Side-chain swaps in an antibody Fv against a MoaD/ThiS family protein

The target is a MoaD/ThiS family protein from Gammaproteobacteria: MNDLSAASETREVGINLFGGFRQFRKESTLSVNMESTFTVADLRRKVAGVFADDQEALSLLKASAFATDTRVLDETETVPTDVALALLPPVCGG

The starting Fv, with VH and VL each numbered sequentially: VH: EVQLVESGGGLVQPGGSLRLSCAASGFTSIMSEAHWVRQAPGKGLEWVAATLVPTGETTYADSVKGRFTISADTSKNTAYLQMNSLRAEDTAVYYCARIPFGKGTGFHYWGQGTLVTVSS VL: DIQMTQSPSSLSASVGDRVTITCRASQSIKGSVAWYQQKPGKAPKLLIYSDDNLQSGVPSRFSGSRSGTDFTLTISSLQPEDFATYYCQQEDWSSTFGQGTKVEIK

The two are predicted to dock like this:
Amino acid sequence: MNDLSAASETREVGINLFGGFRQFRKESTLSVNMESTFTVADLRRKVAGVFADDQEALSLLKASAFATDTRVLDETETVPTDVALALLPPVCGG
Amino acid sequence: EVQLVESGGGLVQPGGSLRLSCAASGFTSIMSEAHWVRQAPGKGLEWVAATLVPTGETTYADSVKGRFTISADTSKNTAYLQMNSLRAEDTAVYYCARIPFGKGTGFHYWGQGTLVTVSS
Amino acid sequence: DIQMTQSPSSLSASVGDRVTITCRASQSIKGSVAWYQQKPGKAPKLLIYSDDNLQSGVPSRFSGSRSGTDFTLTISSLQPEDFATYYCQQEDWSSTFGQGTKVEIK
């Protein structure tokens, strides 16, 4: 087994776009590659790259939460593997 | 199997209020959107309002903004539309619709509709 | 708000005909369009979402496409059960529907 390959393992994760995020893309789901060691903060930076040309989307992303189908994730926790994710705009907009 | 059942429609005078309910069953995730869409007799579909169920974020059509309030109660799996200051042009069949987690966009689930009639 | 202008408002066609319905968005949109079928007294039924994705259980004779601000629903070979009213919908958070197209038997 190649230890370097195991230490740098990457996975494709699907992120379901809800609410105001749907106005920025045709696709209802983003697919991004992430390392198994990514925190939510790391994932947020990766997603920011997808929206790099769209300041409105970047502003919304900054205020938004990542979630699984059952719970909202903390910024510092490691992103759960093998589950689909959701990107949720903030409540405080209302 | 997901099912949506609307209730609360009826006859009301102009300036009156009604509260519509949409009870959902068969959902396994709290991550969904609830929408209201109305259809005046003999007319087309008009989107009314949406809420993101887990967060309570909302948006409204201009025609109802300030008069209607959408909400959801996750513990009861139910969405609501509070309609105030009703006008004759609000007369319609009101449908609830849901966008679930993981099934793409579009209104995959619809209720049967509930009739609201605003008339003197 | 983005307006969706649907054309034609009605059409007559025979079983087996190719039918095309168009929605034009009032401005360029980054989001997508869905298509619904509605029969009298019934709730709408989703046919196509995200411009061109066929909903589960919908026959493959239905398809969607996009060119600029024009969105198209095509029925490749019209069947008796396809006589209905069709609506497009822009799928943004603050959504809008087209005015509808009634498809009638010739």

All structures and binding changes here are computed predictions that no experiment has checked.

Do VH M31V and VL G31L together help or harm binding?

Result: They are predicted to help, and this mutant becomes the current lead. VH M31 lies against target A67, D69 and L88; the valine keeps L88 and adds F18 and A86, a nonpolar patch that plausibly suits a compact branched side chain. VL L31 rests on target Q23, which glycine only grazes, and VH I30 gains a backbone hydrogen bond to target D69. Either swap could be responsible.

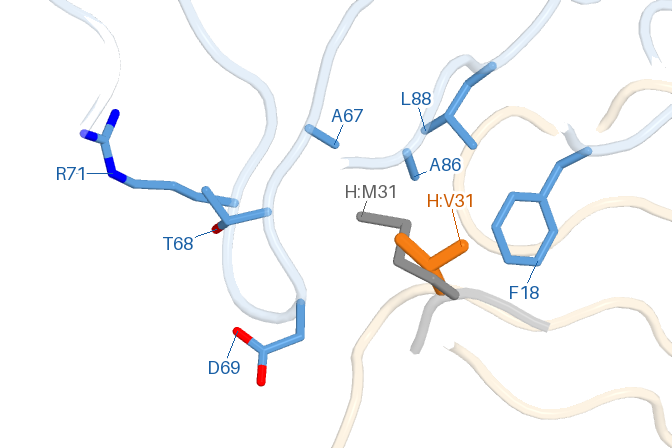
VH M31V, with the old side chain gray, the new one orange, and target residues including F18, A67, D69, A86 and L88 blue. Only one of the repeated predictions is pictured each time, with dashes for its possible hydrogen bonds; the text counts only contacts that most of the models share.

Would VH P100D with VL S32N and D51N make binding worse or better?

Result: Worse, by prediction. Neutralizing VL D51 removes its salt bridge to target K26, a possible cause, and VL K30 loses its backbone bond to that lysine. VL N32 adds a hydrogen bond there, apparently too little compensation. VH P100 skims target F18, while the aspartate finds no stable partner.

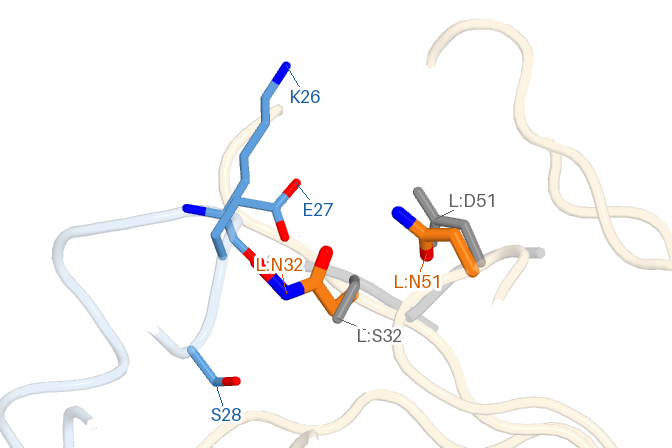
VL S32N and D51N beside target K26, E27 and S28.

In which direction, if any, does VH E57D move binding?

Result: Upward: predicted binding improves, and the swap is kept. The glutamate bonds to the backbone of target G20 and touches P89, whereas the aspartate lies against P90 and V91. The charge is unchanged, so the shorter side chain may simply fit better along the target's tail.

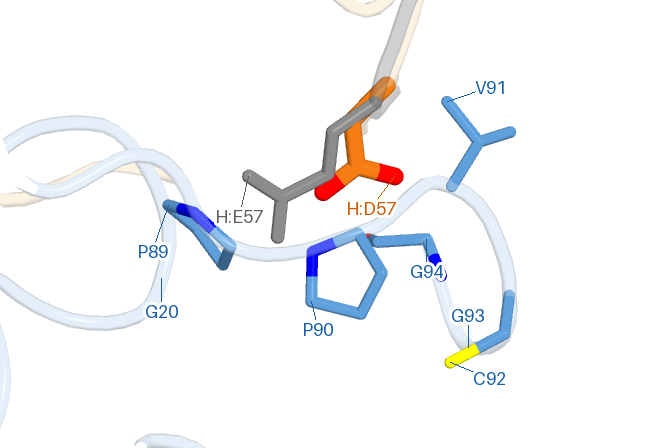
VH E57D near target G20, P89, P90 and V91.

Is VH I30L with VH G102R an upgrade over the current lead?

Result: No, it is a predicted downgrade. Leucine preserves isoleucine's backbone bond to target D69 and its contacts with T70 and R71, but neighboring VH S29 loses its hold on D69. VH R102 only brushes target N16, as glycine does, and A84, so it may add bulk and charge for little return.

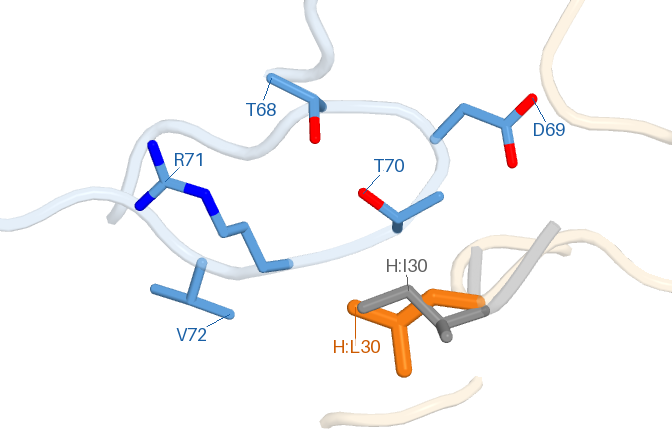
VH I30L beside target D69, T70 and R71.

Is the binder improved by VH T58S with VL D92E?

Result: It appears not; modeled binding worsens. Neither residue at VH 58 steadily touches the target. VL D92 grazes target R22 and Q23, and the glutamate only R22. The cost may be indirect, since packing is lost between VH E33 and target R22 and between VL L31 and target Q23.

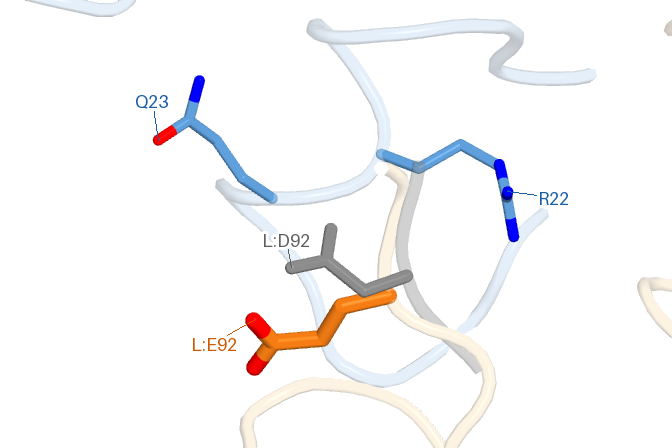
VL D92E near target R22 and Q23.

What happens to binding with VH D57Y and VH I99D?

Result: It is predicted to fall sharply. In the current lead, VH D57 rests on target P90 and V91, and VH I99 lightly touches F18 and R22. The mutant cannot be placed reliably on the target, so no new contacts explain the fall. A bulky ring by the tail or a charge near F18 could each be disruptive.

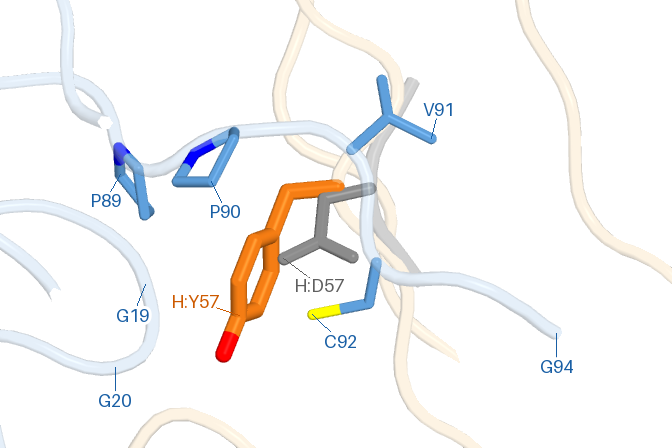
VH D57Y with target G19, G20 and P89 through C92.

Do VH I30T and VH D57T help or harm binding?

Result: They harm it greatly in the model. VH T57 keeps the aspartate's packing and adds hydrogen bonds to the backbone of target P89 through V91. VH T30 bonds to the backbone of target T70 but gives up isoleucine's packing on T70 and R71, while VH V31 leaves target A86 and L88. The added hydrogen bonds seem a poor exchange for close packing.

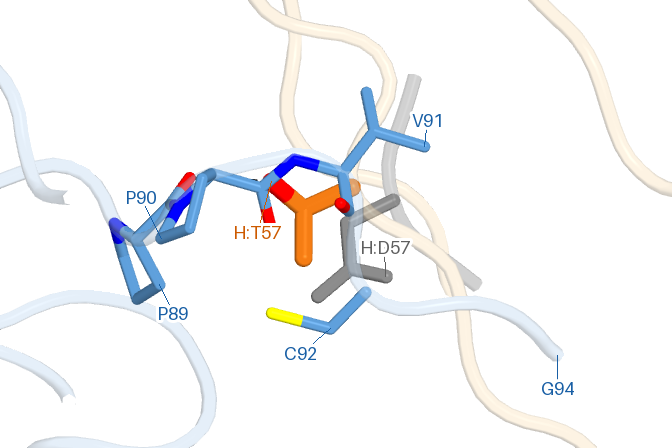
VH D57T beside target P89, P90 and V91.

Would VH F101L make the binder worse or better?

Result: Neither, as predicted binding is about the same, and the current lead stays. Leucine retains phenylalanine's contacts with target F18, D69, A84 and A86, and trades L85 for N16. This patch apparently does not require an aromatic ring.

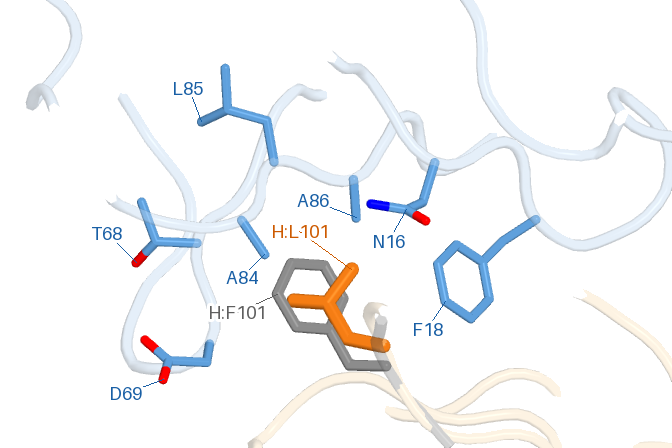
VH F101L among target N16, F18, D69, A84, L85 and A86.

Which way, if any, does binding move with VH F101L, VH T105A and VL S50D?

Result: Upward: computed binding improves, and all three swaps carry forward. VH L101 sits as it does in the previous mutant. VH T105 leans on target S28, whereas the alanine meets R22 and bonds to S28 through its own backbone. VL D50 also hydrogen-bonds to target S28, where the serine has no lasting contact. Since VH F101L alone is neutral, the gain probably involves one or both of the other swaps.

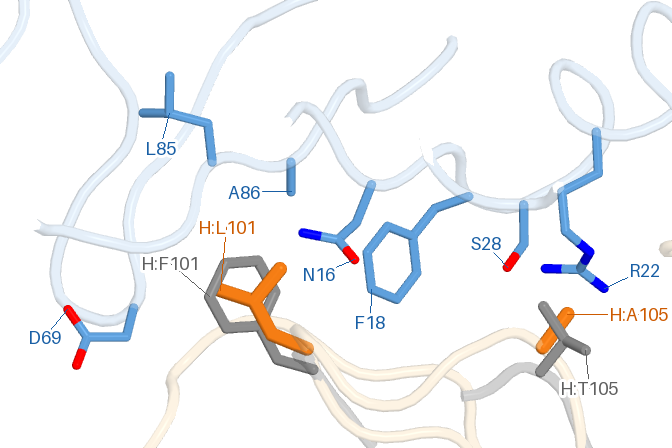
VH F101L and T105A with target residues including F18, R22, S28 and A86.

Is VH D57S with VL S32G an upgrade over the current lead?

Result: No, the prediction is a downgrade. VH S57 still touches target V91 but lacks the hydrogen bond that the aspartate now makes to the C92 backbone. VL G32, like the serine, bonds to the backbone of target K26. Elsewhere, VH P54 leaves target L88 and VL D50 loses its bond to target S28, so several losses may contribute.

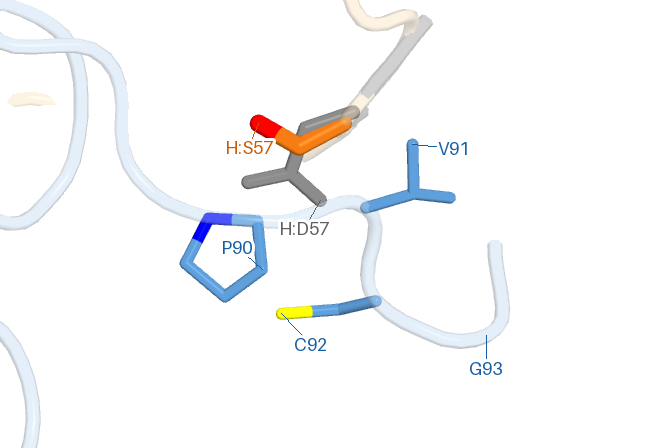
VH D57S beside target P90, V91 and C92.

Is the binder improved by VH P100V?

Result: It appears not; predicted binding hardly changes, and the swap is dropped. Proline and valine both merely skim target F18, which suggests a peripheral position. VL D50 loses its hydrogen bond to target S28 here too, so that bond alone seems not to be decisive.

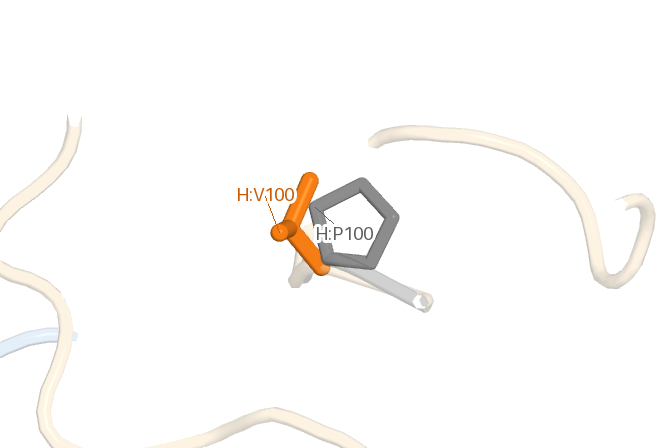
VH P100V, with no target residue close enough to be drawn.

What happens to binding with VL S32G and VL D92S?

Result: It is expected to go up, and this mutant becomes the current lead. VL 32 loses its hydrogen bond to target K26 and VL 92 its bond to target R22, leaving only glancing contacts. However, VL K30 and D50 gain backbone bonds to target K26, and VL D50 also presses against it. Smaller residues may let the neighboring loops settle, though VL S32G also appears in a losing mutant and cannot take the credit alone.

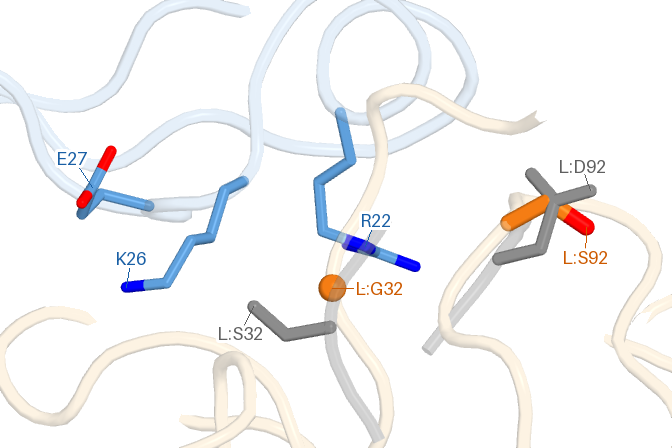
VL S32G and D92S near target R22, K26 and E27.

Do VH I30N and VL D50L help or harm binding?

Result: They are predicted to harm it severely. VL D50 lies along target K26, E27 and S28, hydrogen-bonding to K26 and S28; leucine, whose side chain cannot form such bonds, scarcely reaches K26. VH N30 keeps the backbone bond to target D69 but loses T70 and R71. As in the mutant with VH T30, VH V31 comes off target A86 and L88.

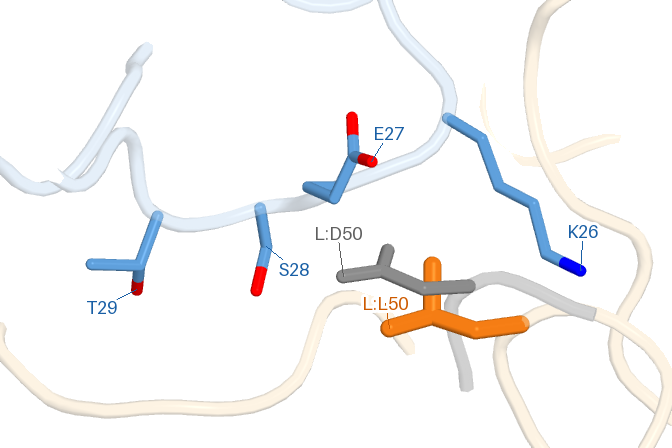
VL D50L beside target K26, E27, S28 and T29.

Would VH E33D with VH G102H make binding worse or better?

Result: Far worse, by prediction. VH E33 touches target F18, bonds to the G19 backbone and forms a salt bridge with R22, while the VH G102 backbone bonds to target N16. No dependable arrangement emerges for the mutant, so the cause is uncertain. Aspartate may be too short, or histidine may crowd the loop.

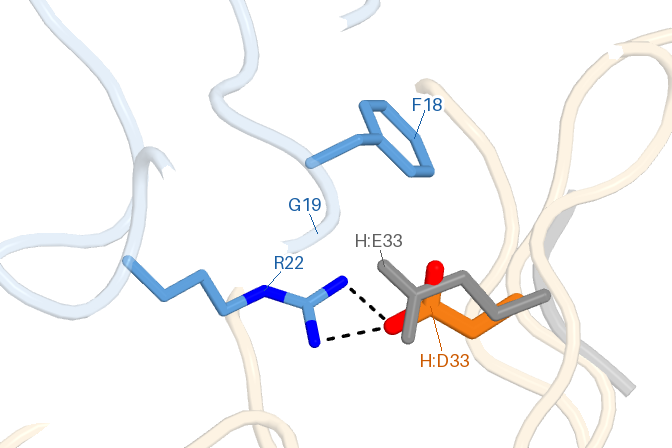
VH E33D with target F18, G19 and R22.

In which direction, if any, do VH P54D, VH G104S and VL L31K move binding?

Result: Downward: modeled binding deteriorates greatly. VH D54 still meets target L88, but puts a charge where proline offers a nonpolar ring. VL K31 loses leucine's snug contact with target Q23, and VH 104 only grazes target S28 as either glycine or serine. VL D50 also loses its hydrogen bonds to target K26 and S28. No single swap can be blamed.

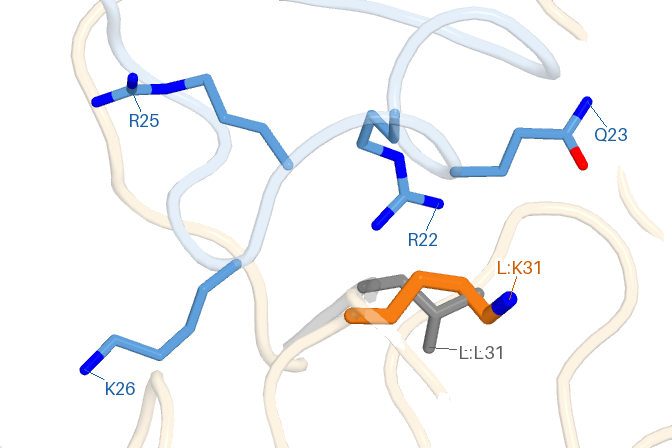
VL L31K near target R22, Q23, R25 and K26.

The best design carries VH M31V, E57D, F101L and T105A with VL G31L, S32G, S50D and D92S. It is predicted to bind far better than the start, with a confidently modeled interface.

Its sequence: VH: EVQLVESGGGLVQPGGSLRLSCAASGFTSIVSEAHWVRQAPGKGLEWVAATLVPTGDTTYADSVKGRFTISADTSKNTAYLQMNSLRAEDTAVYYCARIPLGKGAGFHYWGQGTLVTVSS VL: DIQMTQSPSSLSASVGDRVTITCRASQSIKLGVAWYQQKPGKAPKLLIYDDDNLQSGVPSRFSGSRSGTDFTLTISSLQPEDFATYYCQQESWSSTFGQGTKVEIK

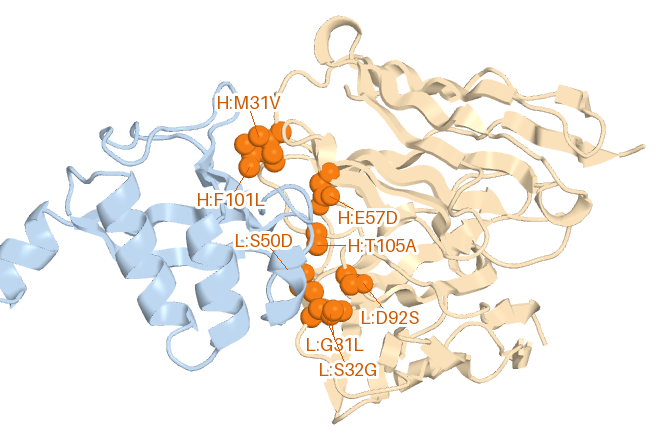
The final complex, with the target pale blue, the binder pale orange and the side chains that differ from the start as orange spheres.

Against this target, the predictions favor nonpolar cover for the patch at F18, A86 and L88, supplied by VH V31, L52, P54 and either leucine or phenylalanine at VH 101. Beside it, they favor VH I30 against target D69 through R71, the long acidic VH E33 reaching target G19 and R22, and the short acidic VH D57 by target V91. The target's K26 to S28 loop appears to want acidic partners at VL 50 to 52, with small residues at VL 32 and VH 105, while VL L31 covers target Q23.

The predictions disfavor polar replacements at VH 30, new charges at VH 54, VH 99 or VL 31, bulk at VH 102, a shortened VH 33, and removal of the acids at VH 57, VL 50 or VL 51. Each of these warnings comes from combined swaps, so its individual weight is uncertain.